The target is thioredoxin from Eubacteriales: MAERIHAGDFDSKVLADGTFALVDFYSDSCVPCKRMSPVLAELEESYAGKLYVGKVNIAYEPELVEKYEVSSAPTLVFFKDGKEIQRLTGVQKKADLEKFISENV

The starting binder is a nanobody (VHH), numbered sequentially along its chain: QVQLQESGGGLVQAGGSLRLSCAASRSSFRIDTMNWYRQPPGMQRELVATITNFGTIDYADSVKGRFTISRDRARNTVYLQMNSLKPEDTGVYYCNAEEDGENGPEIKFYWGQGTQVTVSS

In silico complex, binder last:
Amino acid sequence: MAERIHAGDFDSKVLADGTFALVDFYSDSCVPCKRMSPVLAELEESYAGKLYVGKVNIAYEPELVEKYEVSSAPTLVFFKDGKEIQRLTGVQKKADLEKFISENV
Amino acid sequence: QVQLQESGGGLVQAGGSLRLSCAASRSSFRIDTMNWYRQPPGMQRELVATITNFGTIDYADSVKGRFTISRDRARNTVYLQMNSLKPEDTGVYYCNAEEDGENGPEIKFYWGQGTQVTVSS
Repeated sequence: MAERIHAGDFDSKVLADGTFALVDFYSDSCVPCKRMSPVLAELEESYAGKLYVGKVNIAYEPELVEKYEVSSAPTLVFFKDGKEIQRLTGVQKKADLEKFISENV
Repeated sequence: QVQLQESGGGLVQAGGSLRLSCAASRSSFRIDTMNWYRQPPGMQRELVATITNFGTIDYADSVKGRFTISRDRARNTVYLQMNSLKPEDTGVYYCNAEEDGENGPEIKFYWGQGTQVTVSS
């Protein structure tokens, strides 16, 4: 299960140099967001040690929502070496995410 | 696209009350969740209250028992009744709405421009 991230620990968990991260911006009331949970769990397992997978609850982390200008959910953001390198909005297929991940590990 | 307009802010003495309103200007849009946030001076924006389309309500601990969120679905309007106001309740209050994503791959959320609430001692 993807770790829930808060504004106070986002930088250290997601933006550290040498880190490749996938962050899922979601809300508890977001029906399409629930379809991403099993996909993210599978990716976390498949890429353990190579990809950090975390999630941000948009209702409780408005600072992060504003900083990253997130206006829809799910929004999936890839970070590498402290920089955003890709952003996808809406439900994503595992195969599409795996293609991007494989190009960056 | 939903546009949100807050009203009802102002200056009030400690112990007083205010009622904030947030109206959605696009009446045909289905809104699932409506929220109130606030941003105290020099601080980050924080969630104050939430109400879902199923009637589930949640409050920040700092306002429980003093604030009441309610919703008029026919008018696409959410209210925040703020009683027993304290100086620490001072800030810009923002309305936020999350659309119903039942039939799509995503939900969008919308922010109002904010209304100032100032509570003097």

All structures and binding effects here are computed estimates that only experiments could confirm.

## Variant 1: three sites in CDR3

With p.Asp100Leu/p.Pro105Leu/p.Phe109Ile in the binder, predicted affinity is higher. Asp100 has no stable partner, whereas leucine reaches target Pro32. Leu105 keeps proline's backbone hydrogen bond to target Val91 and adds side-chain contact with it. Ile109 preserves the backbone bond to target Ser71 and stays against Ile58 and Ser72, though it gives up phenylalanine's packing with Val70 and Ala73.

The new hydrophobic contacts plausibly help, but no single substitution can be credited. This variant becomes the baseline.

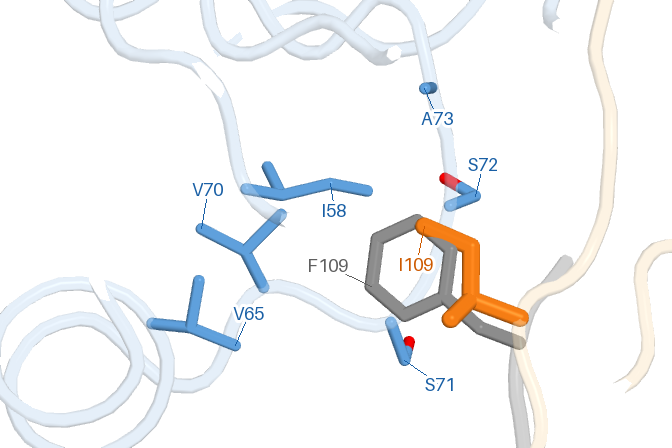
The p.Phe109Ile site near target Ile58, Ser71 and Ser72, with the old side chain gray, the new one orange and target residues blue. Throughout, dashed lines are the polar contacts of just the one model drawn; some don't hold up in repeat predictions, and the text doesn't count them.

## Variant 2: position 106

The variant p.Glu106Tyr ranks about level with the baseline. In this model the binder's CDR3 glutamate only grazes the target around Pro32, Ser72, Pro74 and Gly90, and tyrosine does much the same. The ring finds no snug surface to cover, and Glu106 stays.

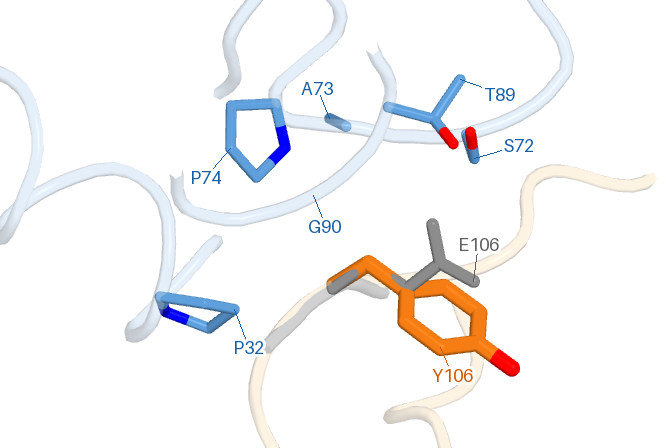
Binder p.Glu106Tyr beside target Pro32, Ser72, Pro74 and Gly90.

## Variant 3: positions 106 and 109

Predicted affinity is essentially unchanged by p.Glu106Gln/p.Ile109Leu. Gln106 hydrogen-bonds to target Ser72, and binder Asp58 picks up a bond to target Tyr60. Leu109 retains target Ile58 and the backbone bond to Ser71 but slips off Ser72. Gains and losses may cancel, or each may be minor. Neither substitution is kept.

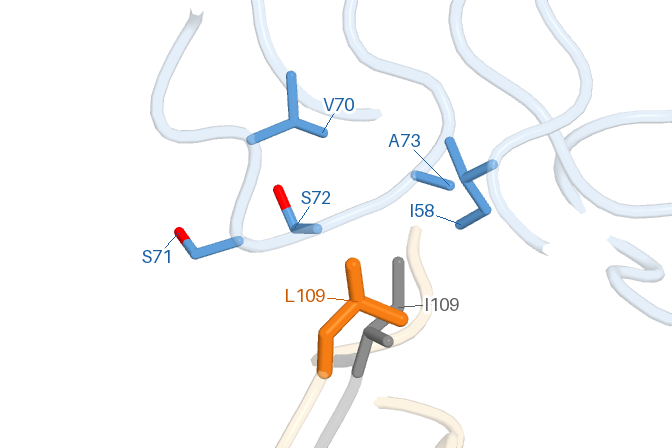
Binder p.Ile109Leu among target Ile58, Val70, Ser71 and Ser72.

## Variant 4: positions 107 to 109

The predicted effect of p.Ile107Val/p.Lys108Tyr/p.Ile109Leu is neutral. Valine reproduces the contacts of Ile107, sitting against target Cys30, Pro32 and Ala73 with a backbone bond to Ala73. Tyr108 rests on target Ser72, which lysine only skims, while Leu109 again loses that serine. Binder Glu106 also settles against target Gly90. This reshuffling brings no net benefit, so the baseline stands.

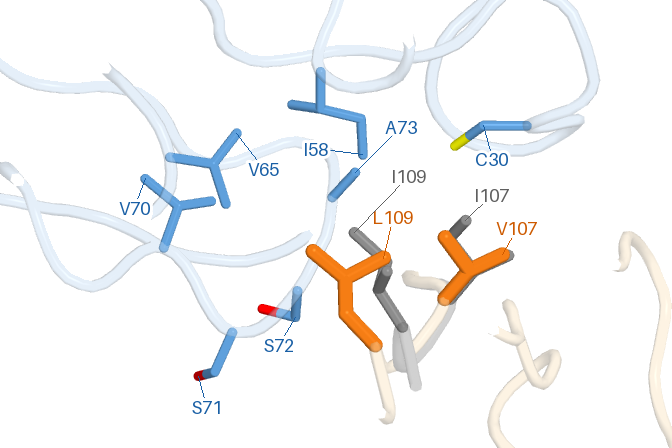
Binder p.Ile107Val and p.Ile109Leu near target Cys30, Ile58, Ser71 and Ala73.

## Variant 5: position 107

On its own, p.Ile107Val is predicted to boost binding. The residue keeps the same target partners and backbone bond, so the visible differences lie elsewhere: binder Thr33 leans on target Ser29, Arg45 bonds to the backbone of target Ala59, and Ile109 reaches target Ala73.

Valine is β-branched like isoleucine but one carbon smaller, which may let the nanobody seat more closely. The accompanying substitutions in variant 4 apparently mask that benefit. Val107 joins the baseline.

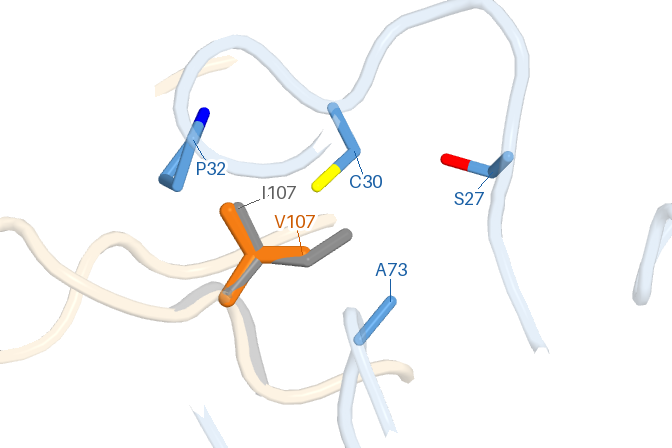
Binder p.Ile107Val facing target Ser27, Cys30, Pro32 and Ala73.

## Variant 6: position 104

Introducing p.Gly104Leu leaves the ranking about where it is. Glycine and leucine both make only glancing contact with target Pro32 and Arg35. A hydrophobic side chain offers little without a surface to bury it against, and Gly104 remains.

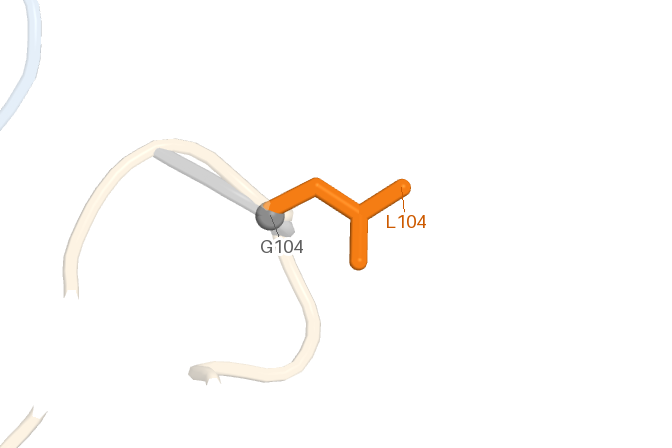
Binder p.Gly104Leu, with no target residue close enough to be drawn.

## Variant 7: positions 104 and 107

The pair p.Gly104His/p.Val107Tyr ranks worse. His104 stays as peripheral as glycine. Tyr107 keeps the backbone bond to target Ala73, but its side chain leaves that residue, lying along Ser29, Cys30 and Pro32 and bonding to the Ser29 backbone. The binder contacts gained in variant 5 disappear, although Thr33 and Tyr37 form hydrogen bonds to the target.

A ring too large for the site is a reasonable inference, but histidine's share is unknown. The baseline keeps Gly104 and Val107.

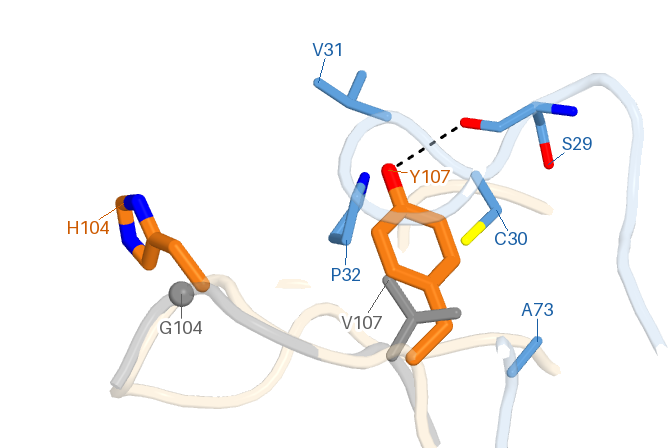
Binder p.Val107Tyr and p.Gly104His, with target Ser29, Cys30, Pro32 and Ala73.

## Variant 8: positions 100 and 106

For p.Leu100Phe/p.Glu106Asp, predicted affinity is lower. Phenylalanine covers target Pro32 as leucine does, and the shorter acid at 106 remains loosely engaged. Farther off, binder Thr33 loses its packing with target Ser29, and Arg45 its bond to target Ala59. A shifted fit could be responsible, but the local contacts implicate neither substitution clearly. Both are dropped.

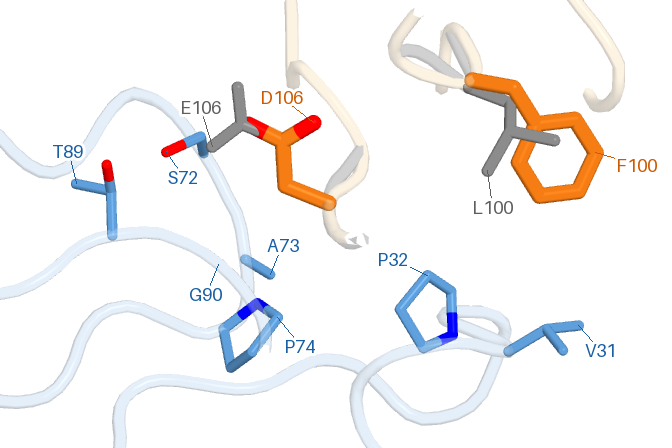
Binder p.Glu106Asp and p.Leu100Phe near target Pro32, Ser72 and Gly90.

## Variant 9: positions 32 and 105

Combining p.Asp32Leu/p.Leu105Trp has no appreciable predicted effect. In CDR1, leucine meets target Ser29, where aspartate only brushes Val31. Trp105 repeats leucine's packing and backbone bond with target Val91, so its extra bulk recruits no new partner. Elsewhere, binder Tyr37 gains target Ala59 and Pro62, while Val107 loses its packing with Ala73. The baseline is unchanged.

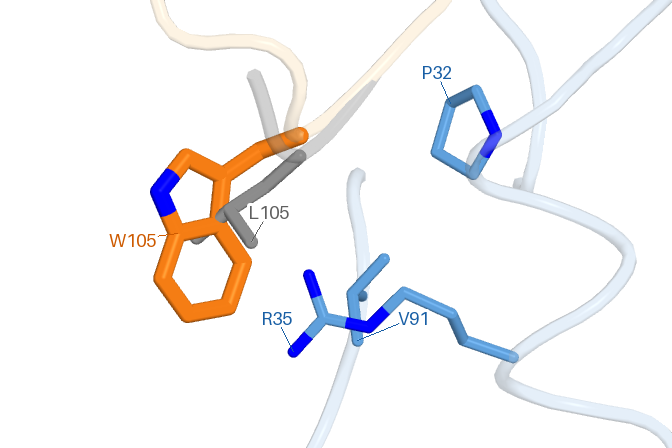
Binder p.Leu105Trp alongside target Pro32, Arg35 and Val91.

## Variant 10: positions 32, 98 and 109

The set p.Asp32Ile/p.Glu98Asp/p.Ile109Thr is predicted to diminish binding. Ile32 gains contact with target Val31. However, binder Glu98 bonds to both target Ser27 and Ser29, and the shorter aspartate holds only Ser29. Thr109 adds a hydrogen bond to the target's Ser71 backbone but packs only with Ile58, abandoning Ser71, Ser72 and Ala73.

Lost reach at 98 and lost nonpolar surface at 109 are both plausible causes. None of these is carried forward.

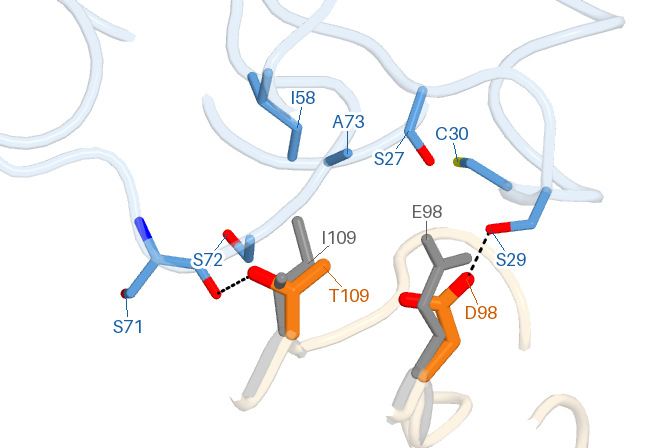
Binder p.Ile109Thr and p.Glu98Asp near target Ser27, Ser29, Ile58 and Ser71.

## Variant 11: positions 33 and 98

With p.Thr33Ala/p.Glu98Tyr, the design ranks higher. Tyr98 trades glutamate's serine hydrogen bonds for packing against target Ser27 and Ile58 and a bond to the Ala59 backbone. Ala33 largely withdraws from target Ser29. The framework adjusts too: Tyr37 engages target Ala59 and Pro62, and Leu47 meets Tyr60, while Arg45 and Trp111 release Ala59. Binder Ile109 also loses target Ala73.

Tyrosine can cover nonpolar surface and still hydrogen-bond, without the cost of burying a charge. Alanine may make room for it, though their contributions cannot be separated. Both enter the baseline.

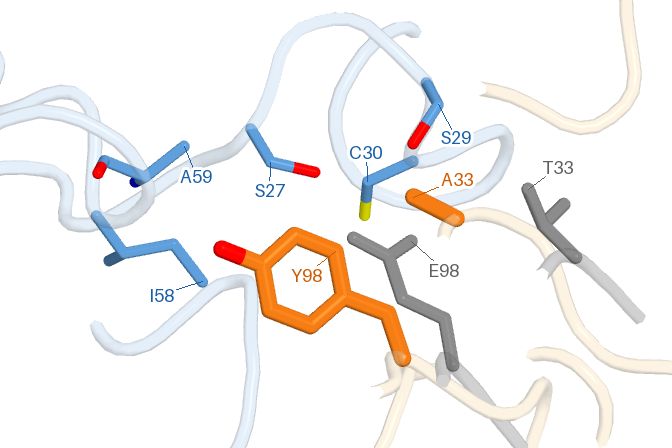
Binder p.Glu98Tyr and p.Thr33Ala beside target Ser27, Ser29, Ile58 and Ala59.

## Variant 12: position 32

The predicted effect of p.Asp32Val is positive. Binder Asp32 now lies against target Ser29, and valine keeps that contact, while binder Asp58 gains packing with target Tyr60. The contacts explain little, but a compact, uncharged side chain may be cheaper to bury here. Leucine and isoleucine appear only in combinations on an earlier baseline, so they are not directly comparable. Val32 is carried forward.

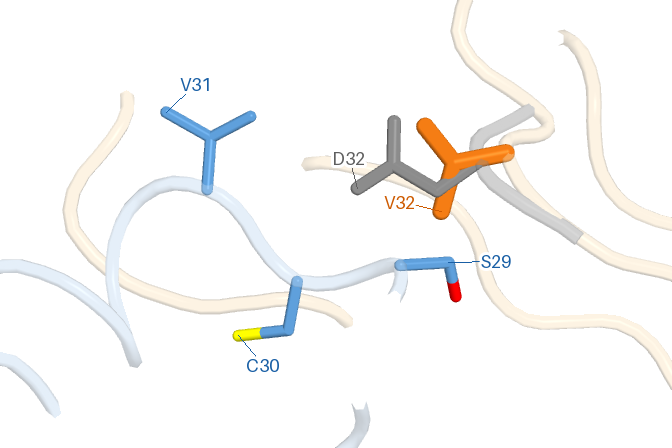
Binder p.Asp32Val next to target Ser29, Cys30 and Val31.

## Variant 13: positions 57 and 101

The variant p.Ile57Leu/p.Gly101Ser ranks alongside the baseline. Neither binder position, in CDR2 and CDR3 respectively, holds a lasting target contact before or after. Binder Asp58 loses its packing with target Tyr60 at no evident cost. The substitutions are not retained.

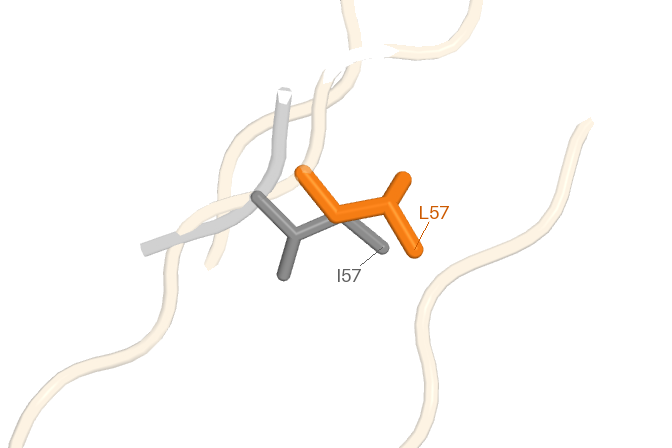
Binder p.Ile57Leu, with no target residue within drawing range.

## Variant 14: positions 57, 106 and 108

Predicted affinity is far lower with p.Ile57Leu/p.Glu106Leu/p.Lys108Tyr. In this baseline, binder Glu106 hydrogen-bonds to target Ser72, whereas leucine can only rest against it. Leu57 stays away from the target, and Tyr108, like lysine, just skims target Ser71 and Ser72. Binder Val32 and Thr52 lose target Ser29, and Asp58 loses its Tyr60 packing. Tyr98 gains target Ser29 and Val107 gains Pro32.

Leu57 is tolerated in variant 13, so suspicion falls on the CDR3 pair. The whole set is discarded.

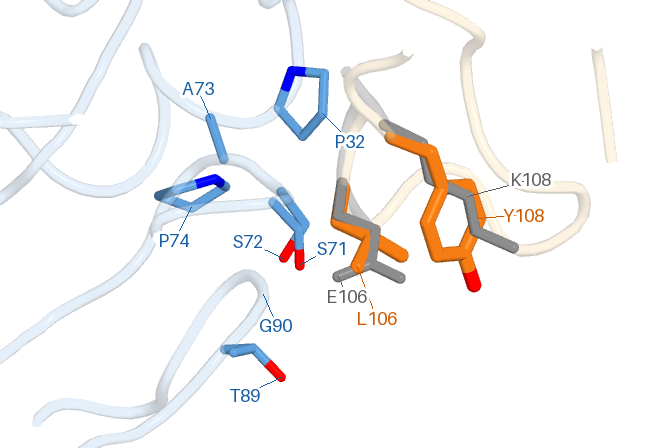
Binder p.Glu106Leu and p.Lys108Tyr around target Ser71, Ser72 and Gly90.

## Variant 15: position 33

The single substitution p.Ala33Tyr ranks far worse. Where alanine hardly reaches target Ser29, tyrosine presses against Ser27 and Ser29 and hydrogen-bonds to Ser27. Meanwhile, binder Val32 and Thr52 come away from Ser29, and Asp58 loses its packing with target Tyr60.

Binder Tyr98 already sits by target Ser27, so another ring probably crowds the area and displaces its neighbors. New contacts at the substituted residue need not mean a better interface. Ala33 stays.

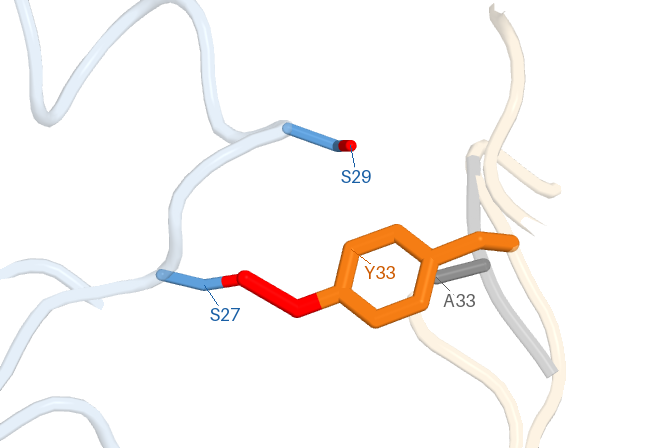
Binder p.Ala33Tyr beside target Ser27 and Ser29.

## Variant 16: position 53

Predicted affinity holds steady with p.Asn53Ser. Neither polar side chain at this CDR2 position engages the target consistently, and the loss of packing between binder Asp58 and target Tyr60 again seems harmless. The baseline keeps asparagine.

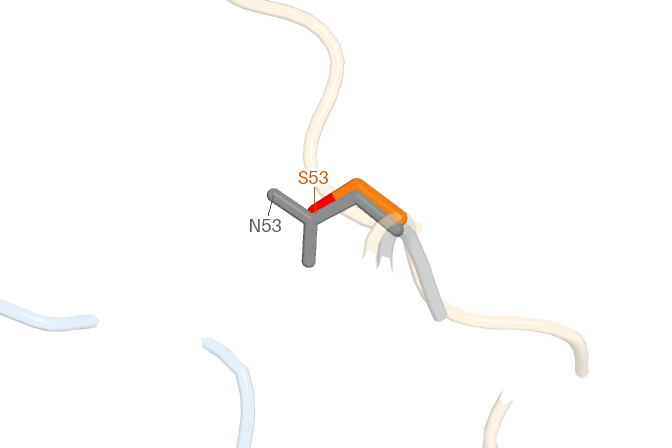
Binder p.Asn53Ser, with no target residue near enough to show.

## Variant 17: position 108

Taken alone, p.Lys108Tyr ranks about the same as the baseline. Tyrosine turns lysine's faint contact into packing with target Ser72, and binder Glu106 nestles against target Ser72 and Gly90, while Asp58 loses its Tyr60 packing. Lys108 is retained.

This makes Leu106 the leading suspect in variant 14, perhaps through its combination with Tyr108. Glutamine and tyrosine, both tolerated at 106 earlier, have polar groups that leucine lacks.

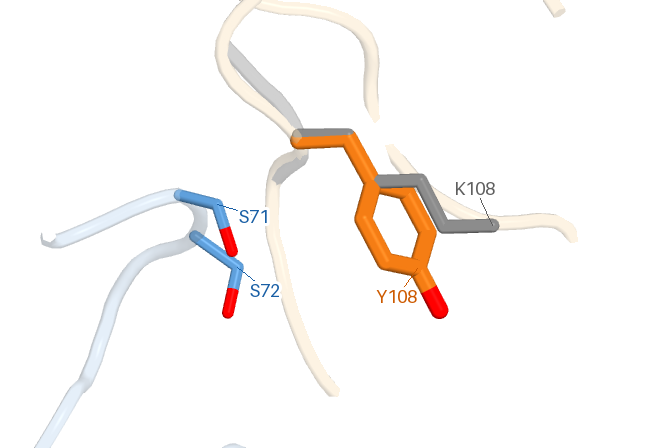
Binder p.Lys108Tyr next to target Ser71 and Ser72.

## Variant 18: position 103

No real change in predicted binding follows from p.Asn103Asp. This CDR3 residue has no regular target contact in either form, so the added charge has no evident partner. Binder Asp58 again loses its packing with target Tyr60, and the substitution is not adopted.

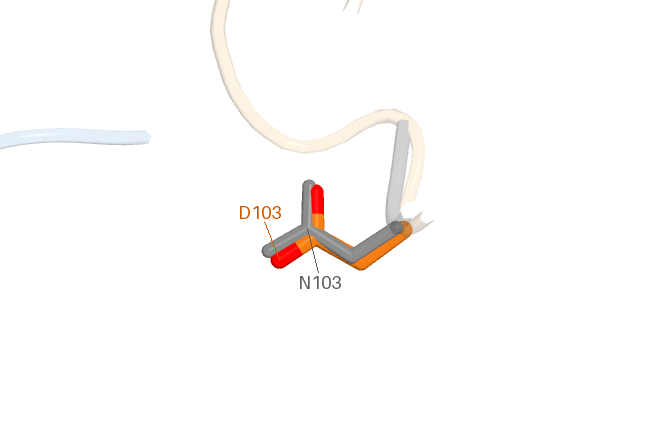
Binder p.Asn103Asp, with no target residue close enough to appear.

## The resulting design

The best design overall is variant 12, carrying p.Asp32Val/p.Thr33Ala/p.Glu98Tyr/p.Asp100Leu/p.Pro105Leu/p.Ile107Val/p.Phe109Ile. It ranks far better than the starting nanobody, and its interface is predicted with confidence.

Its sequence is: QVQLQESGGGLVQAGGSLRLSCAASRSSFRIVAMNWYRQPPGMQRELVATITNFGTIDYADSVKGRFTISRDRARNTVYLQMNSLKPEDTGVYYCNAYELGENGLEVKIYWGQGTQVTVSS

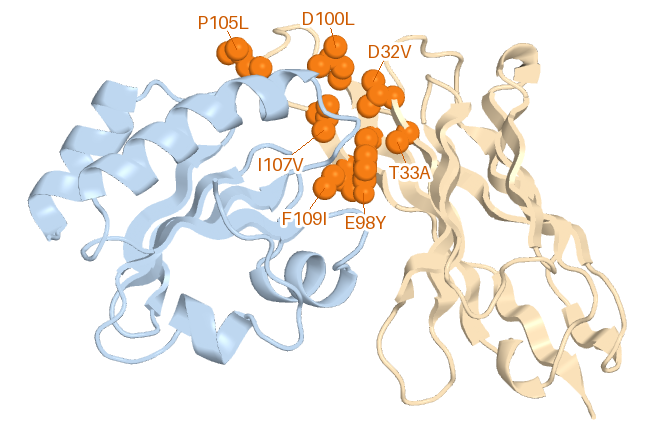
The whole final complex, with the target pale blue, the binder pale orange and side chains that differ from the start as orange spheres.

## What this thioredoxin wants from a binder

The predictions favor a CDR3 anchored by backbone hydrogen bonds, from binder 105 to target Val91, 107 to Ala73 and 109 to Ser71. Around these they favor aliphatic side chains: Leu100 at target Pro32, Leu105 at Val91, a compact Val107 at Cys30 and Ala73, and Ile109 at Ile58 and residues 70 to 72. Binder 106 appears best kept long and able to hydrogen-bond near target Ser72.

Near target Ser27 and Ser29, the models prefer small, uncharged Val32 and Ala33 in CDR1, with Tyr98 reaching Ile58 and Ala59. Valine at 32 and at 107 has the most direct support, since each is tested alone. The other side of the interface relies on binder Tyr37 at target Ala59 and Pro62, Gln44 at Glu63, Leu47 and Asp58 at Tyr60, and Thr52 at Ser29, none of which is varied here.

The clearest thing to avoid is a large ring at binder 33. On evidence from combinations only, the predictions also disfavor tyrosine at 107, leucine at 106, Phe100 with Asp106, and shortened polar residues at 98 and 109. The substitutions tried at 53, 57, 101, 103, 104 and 108 show no predicted benefit.